# Point mutations in a minibinder against a Pseudomonadota esterase

The target is an esterase from Pseudomonadota.

Target sequence: MIVYLHGFNGGGSSAKAAWLRQHLPEITVLSPTYPAHMADLAPTVLRGFFARVRGEHSRDKRLLLVGSSMGGFWARYLAPELGAGMALINPAMHPETDLIGAVGMNKNEATGEEYALTGEQVKALALFKVPKCNPGVPTLVLLDEADEVLDYREAEAFYGDCGRVIVYPGGSHRFDHLAKALSEIRQLHDSL

Starting minibinder sequence: MVEYLRSLDYSKMTTQEKIKVIYKLADYVVRNPEIPEVYPDRTKEELIEIFAEAAKEKLGFTDEDAEVLKKYAAWFEDNVIRKAIGVLLQV

Predicted starting complex, target first:
Amino acid sequence: MIVYLHGFNGGGSSAKAAWLRQHLPEITVLSPTYPAHMADLAPTVLRGFFARVRGEHSRDKRLLLVGSSMGGFWARYLAPELGAGMALINPAMHPETDLIGAVGMNKNEATGEEYALTGEQVKALALFKVPKCNPGVPTLVLLDEADEVLDYREAEAFYGDCGRVIVYPGGSHRFDHLAKALSEIRQLHDSL
Amino acid sequence: MVEYLRSLDYSKMTTQEKIKVIYKLADYVVRNPEIPEVYPDRTKEELIEIFAEAAKEKLGFTDEDAEVLKKYAAWFEDNVIRKAIGVLLQV
Repeated sequence: MIVYLHGFNGGGSSAKAAWLRQHLPEITVLSPTYPAHMADLAPTVLRGFFARVRGEHSRDKRLLLVGSSMGGFWARYLAPELGAGMALINPAMHPETDLIGAVGMNKNEATGEEYALTGEQVKALALFKVPKCNPGVPTLVLLDEADEVLDYREAEAFYGDCGRVIVYPGGSHRFDHLAKALSEIRQLHDSL
Repeated sequence: MVEYLRSLDYSKMTTQEKIKVIYKLADYVVRNPEIPEVYPDRTKEELIEIFAEAAKEKLGFTDEDAEVLKKYAAWFEDNVIRKAIGVLLQV
């Protein structure tokens, strides 16, 4: 099965998750809504979700996390304990610094939630930061060169020795190359 | 976990510190799948209310603390809430 992990201020109704589900009809594609910015809460919420869906799909031995942006940060943290592979789309490498500019009032447009993001919440994300890539985790990294939010070279450098890294010319932080990447995502899933 | 919950002085804690205790309780029940579930026939909305009332009775949560707990408890799976209530009722 594939579990899609959305990014900051995202939700389970992500267009990427819907697109993957439409184009991979033979694979169960799930996409939980979870509090990505809450370091104290997000791992527990996600662990509870994974315990339920692995019980419901107990005959499916394959688990691929598809993480976008901050969902890539959480996939990096959780994949080893889950025995999962991961496909990372423009992953956030340093959310504890990347989100400093977002401190203050926020609205999650996917869920409608309004909340105050605090500097302490942003700093707490550093507790979950995995310092080295794990060669025991099957890893695909999908990067758009023209990502206007994150420097693609940070993820390229981090994963270059332990994963398959693909850098697409042009694109955006949203990621413009999901159709081109589909065969790579499917191949990784099928190899688990 | 029951002993830990009994050991705390909730009258000296902020709402945020009390909510972090709830996160530890939730993580504990997620990591311990054999913990029994209570209230198998209740809706999620009913479970959240029962959980908030148990926190007021057992952990000295104020009405304000309980409203914050309900907001965050909505994130948990129903079985997590059922297990967390069961542990909390032993306090």

All structures and outcomes described here are computational predictions, untested by experiment.

## D27->K

The first variant places lysine at position 27 in helix 2 of the binder, where aspartate forms a hydrogen bond with target T44 and a salt bridge with target R47. The mutation is predicted to weaken binding severely.

K27 only grazes T44, and a new salt bridge between binder K71 and target E113 does not compensate. Reversing the charge probably turns attraction to R47 into repulsion. The starting design remains the parent sequence.

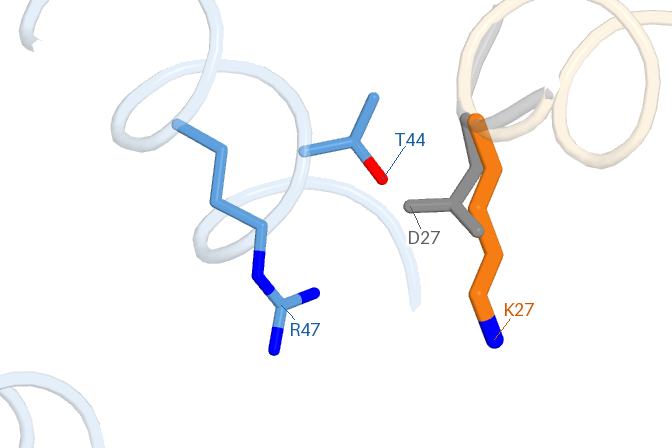
D27->K beside target T44 and R47, with the old side chain in gray, the new one in orange and target residues in blue. Dashes in these pictures mark polar contacts in a single prediction; the text counts only contacts that most of the models share.

## W75->M

W75, in binder helix 4, rests against target T33, Y34, P35 and L41. Replacing it with methionine is predicted to be harmful.

M75 retains contact with P35 alone, which suggests that a slender, flexible side chain cannot cover the surface spanned by the indole ring.

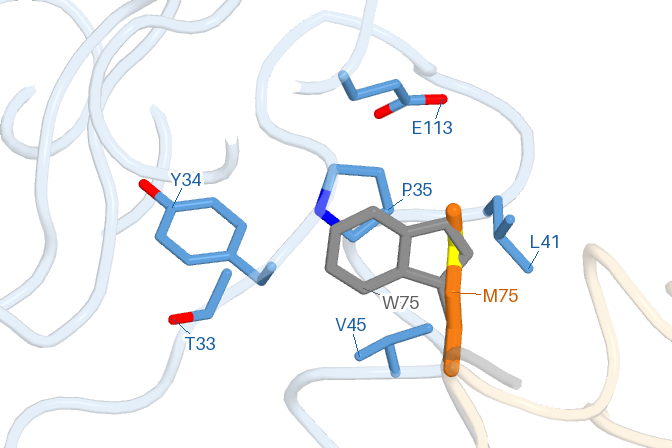
W75->M with target T33, Y34, P35 and L41.

## Y23->I

This variant substitutes isoleucine for Y23, a residue of binder helix 2 that lies against target D40 and L41. The change is predicted to strengthen binding, and the variant becomes the parent sequence.

I23 touches the same target residues, so the contacts alone do not explain the gain. A compact aliphatic side chain may simply fit this space more comfortably than a phenol ring.

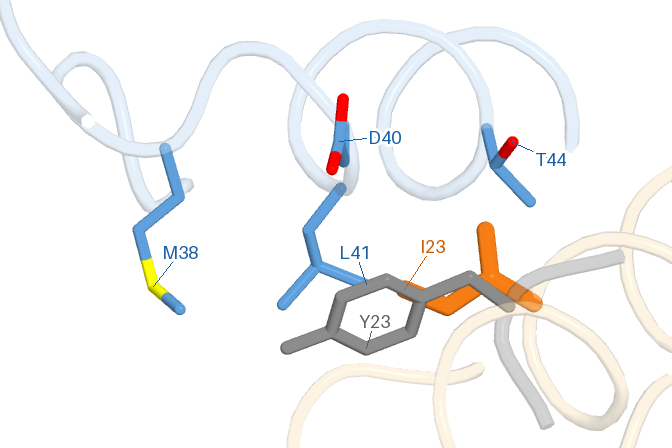
Y23->I near target M38, D40, L41 and T44.

## W75->M alongside I23

Methionine again replaces binder W75, now with I23 present and the tryptophan still contacting target T33, Y34, P35 and L41. Here the mutation is predicted to diminish binding sharply.

M75 reaches P35 and L41 but loses T33 and Y34. Both backgrounds point to a need for broad coverage of this patch, although the contacts do not show why the penalty is larger here.

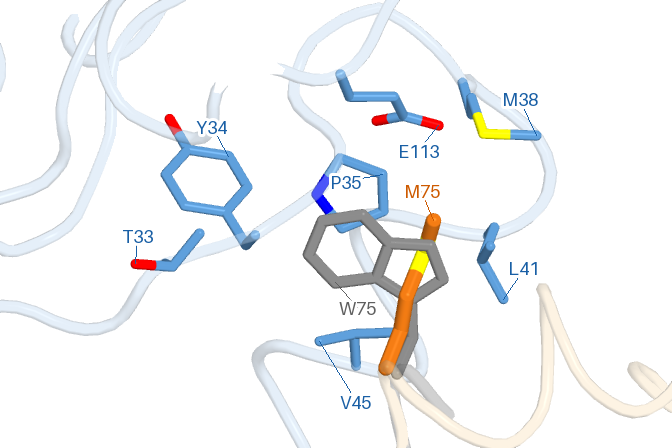
W75->M among target T33, Y34, P35, M38 and L41.

## E77->Y

Binder E77 sits in a loop, touching target G48, F49 and R52 and forming a salt bridge with the arginine. Tyrosine at this position is predicted to be very harmful.

Y77 keeps the same neighbors, but its neutral ring cannot form the salt bridge. Charge pairing therefore appears to matter more than merely occupying the site.

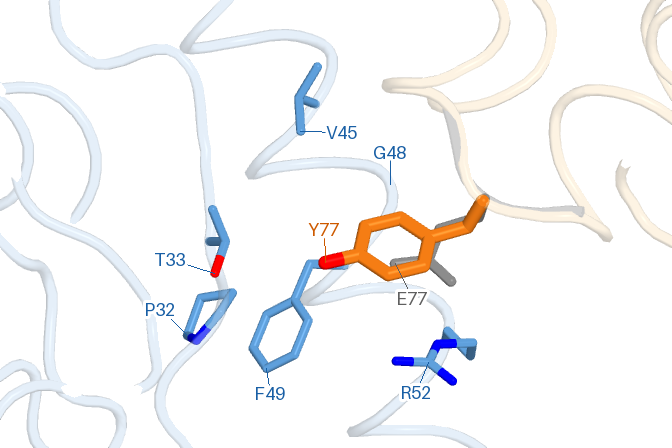
E77->Y facing target G48, F49 and R52.

## F76->Q

In the same binder loop, F76 makes hydrophobic contact with target L41 and V45. Its mutation to glutamine is predicted to weaken binding greatly.

Q76 trades those contacts for a hydrogen bond to the backbone of target T44. A polar amide is costly to remove from water, and the new bond probably cannot repay the loss of nonpolar packing.

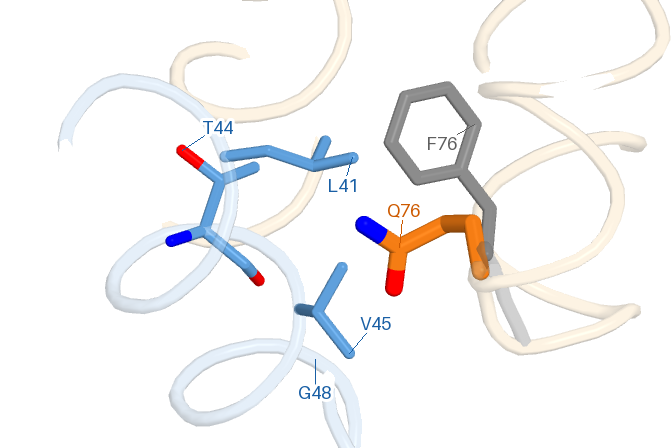
F76->Q with target L41, T44, V45 and G48.

## W75->S

Serine takes the place of binder W75, whose ring spans target T33, Y34, P35 and L41. The substitution is predicted to diminish binding substantially.

S75 touches only target V45. As with methionine, the likely cause is that much of the surface beneath the tryptophan is left uncovered.

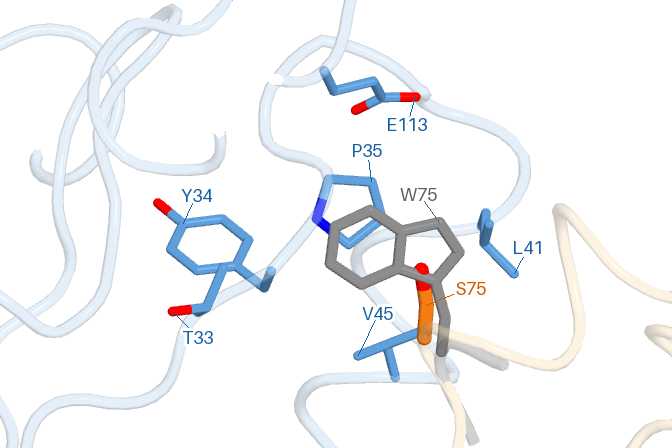
W75->S near target T33, Y34, P35, L41 and V45.

## F76->L

This variant puts leucine at binder position 76, where phenylalanine meets target L41 and V45. The mutation is predicted to be harmful.

L76 makes only glancing contact with target L41, T44 and V45, and binder E77 loses its contact with target G48. Leucine preserves the hydrophobic character but seems to lack the reach and shape of the ring.

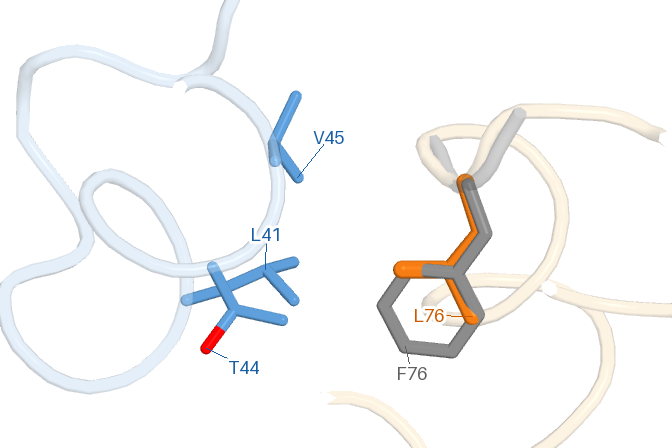
F76->L beside target L41, T44 and V45.

## E77->F

Phenylalanine replaces binder E77, which lies against target G48 and F49 and pairs with the charge of target R52. This is predicted to weaken binding markedly.

F77 contacts F49 alone. Together with the tyrosine variant, this suggests that aromatic packing is a poor substitute for the salt bridge.

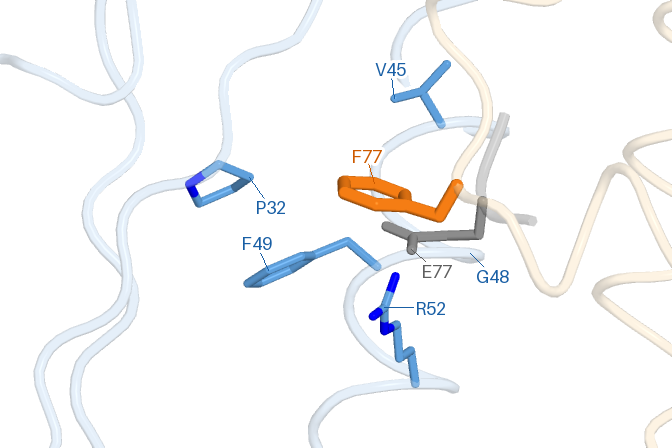
E77->F with target V45, G48, F49 and R52.

## E77->S

Here binder E77 becomes serine, a short polar residue, at the site bordered by target G48, F49 and the salt-bridge partner R52. The variant is predicted to bind far more weakly than the parent sequence.

S77 scarcely reaches G48 and R52. Losing both length and charge probably leaves it little to contribute.

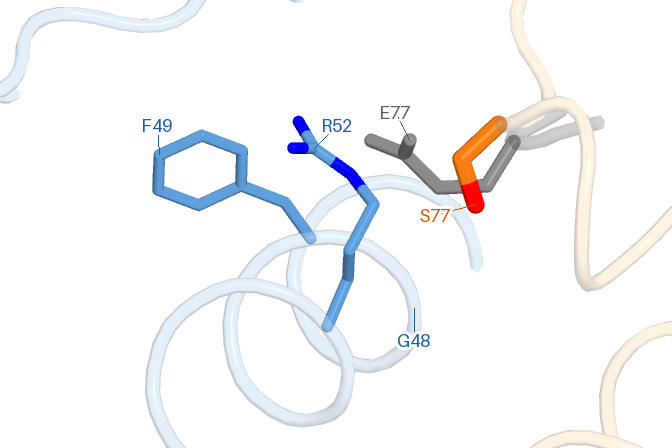
E77->S opposite target G48, F49 and R52.

## E67->K

E67, in binder helix 4, has no consistent contact with the target. Reversing its charge with lysine is predicted to be harmless but to bring no clear benefit, so the parent sequence is retained.

K67 also stays clear of the target, while binder R31 gains a contact with target R47 to no evident effect. Unlike position 27, this position has no charged partner on the target, which may explain its tolerance.

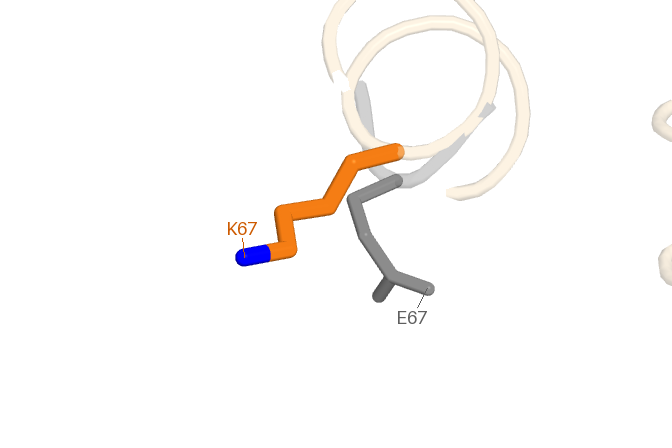
E67->K, with no target residue close enough to be drawn.

## L89->E

Glutamate is introduced in binder helix 5 in place of L89, which forms no lasting contact with the target. Predicted binding is essentially unchanged, and the mutation is not carried forward.

E89 does not engage the target either, so the interface is presumably insensitive to the added charge.

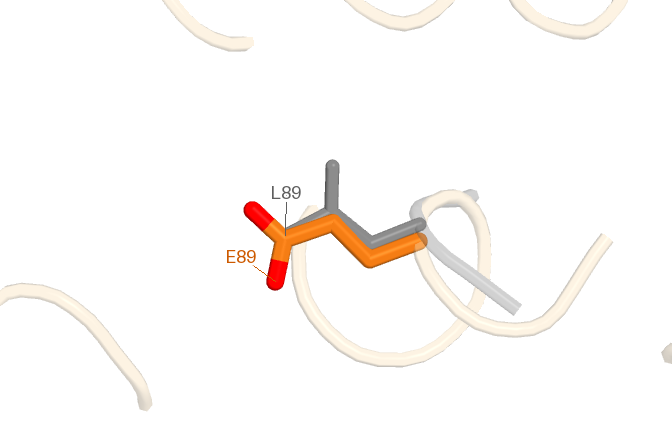
L89->E, with no target residue within drawing range.

## E77->P

Proline is substituted for binder E77, the loop residue that contacts target G48 and F49 and forms an ion pair with target R52. The change is predicted to be highly harmful.

P77 still touches G48, F49 and R52, and binder N79 now meets R52 as well, but the salt bridge is gone. Proline may also constrain the loop, yet the missing negative charge is the simplest explanation shared by every replacement at this position.

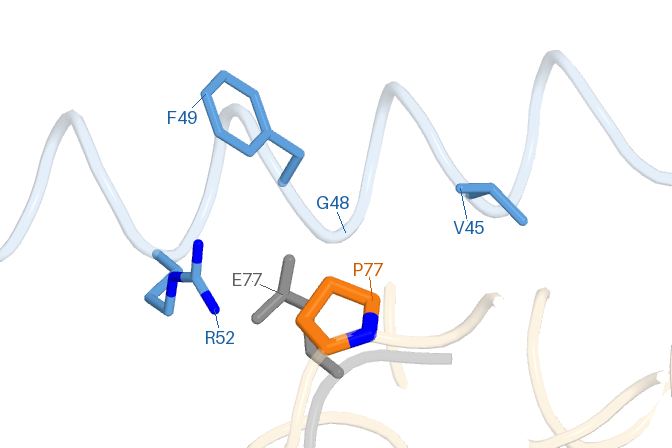
E77->P near target V45, G48, F49 and R52.

## F76->A

Alanine reduces binder F76, which lies against target L41 and V45, to a methyl side chain. This truncation is predicted to diminish binding.

A76 has no persistent contact with the target. Its penalty, like that of leucine, is milder than that of glutamine, suggesting that losing the ring is costly and that a polar replacement adds to the cost.

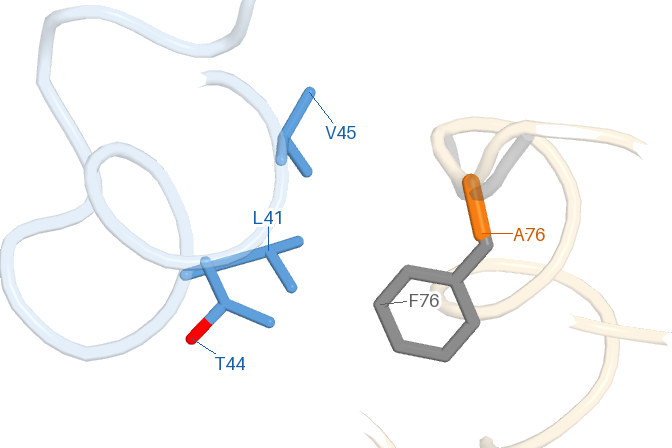
F76->A with target L41, T44 and V45.

## N79->F

N79, in binder helix 5, makes no stable contact with the target in the parent sequence. Mutating it to phenylalanine is predicted to boost binding, and the mutation is kept.

F79 settles against target G48 and R52, while binder E77 retains its salt bridge. The ring probably extends the interface, since glycine leaves the helix surface accessible and arginine offers both an aliphatic stem and a flat charged group suited to aromatic contact.

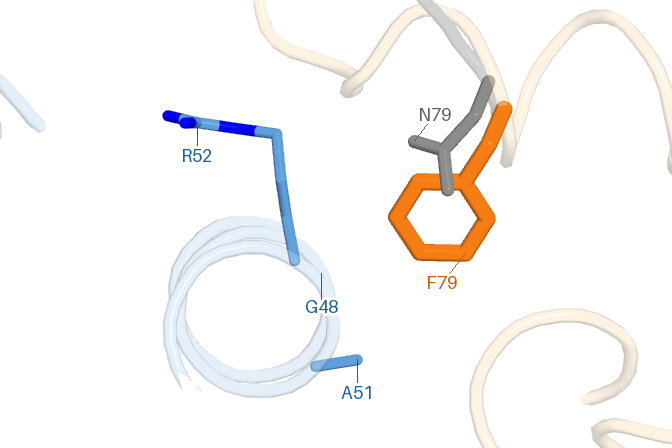
N79->F beside target G48, A51 and R52.

## The resulting design

The best design of the series carries Y23->I and N79->F. It is predicted to bind much more strongly than the starting design, and its interface is modelled with confidence.

Final sequence: MVEYLRSLDYSKMTTQEKIKVIIKLADYVVRNPEIPEVYPDRTKEELIEIFAEAAKEKLGFTDEDAEVLKKYAAWFEDFVIRKAIGVLLQV

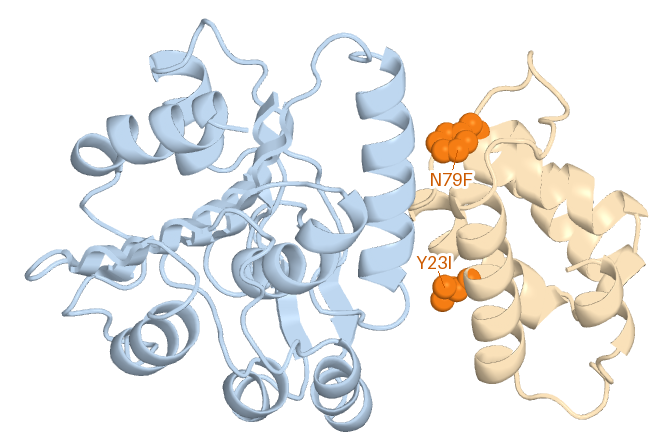
The final complex, with the target in pale blue, the binder in pale orange and the side chains from Y23->I and N79->F as orange spheres.

## What the predictions favor against this target

The predictions favor a hydrophobic center flanked by acidic residues that pair with the target's arginines. In the center, binder W75 covers target T33, Y34, P35 and L41, also reaching V45 in the final design, while binder F76 meets L41 and V45. Both positions prefer their large aromatic side chains to every replacement tried. Isoleucine is favored over tyrosine at binder position 23, against target D40 and L41. Binder V30 and Y72 also line the interface, but their preferences are untested.

On the flanks, binder D27 engages target T44 and R47, and binder E77 pairs with target R52. Phenylalanine at binder position 79 adds packing over target G48 and R52 without displacing that pair.

The changes to avoid are a positive charge at binder position 27, a neutral residue at 77, and smaller or polar side chains at 75 and 76. Positions 67 and 89, away from the contact surface, tolerate the charge changes tried but offer no predicted gain.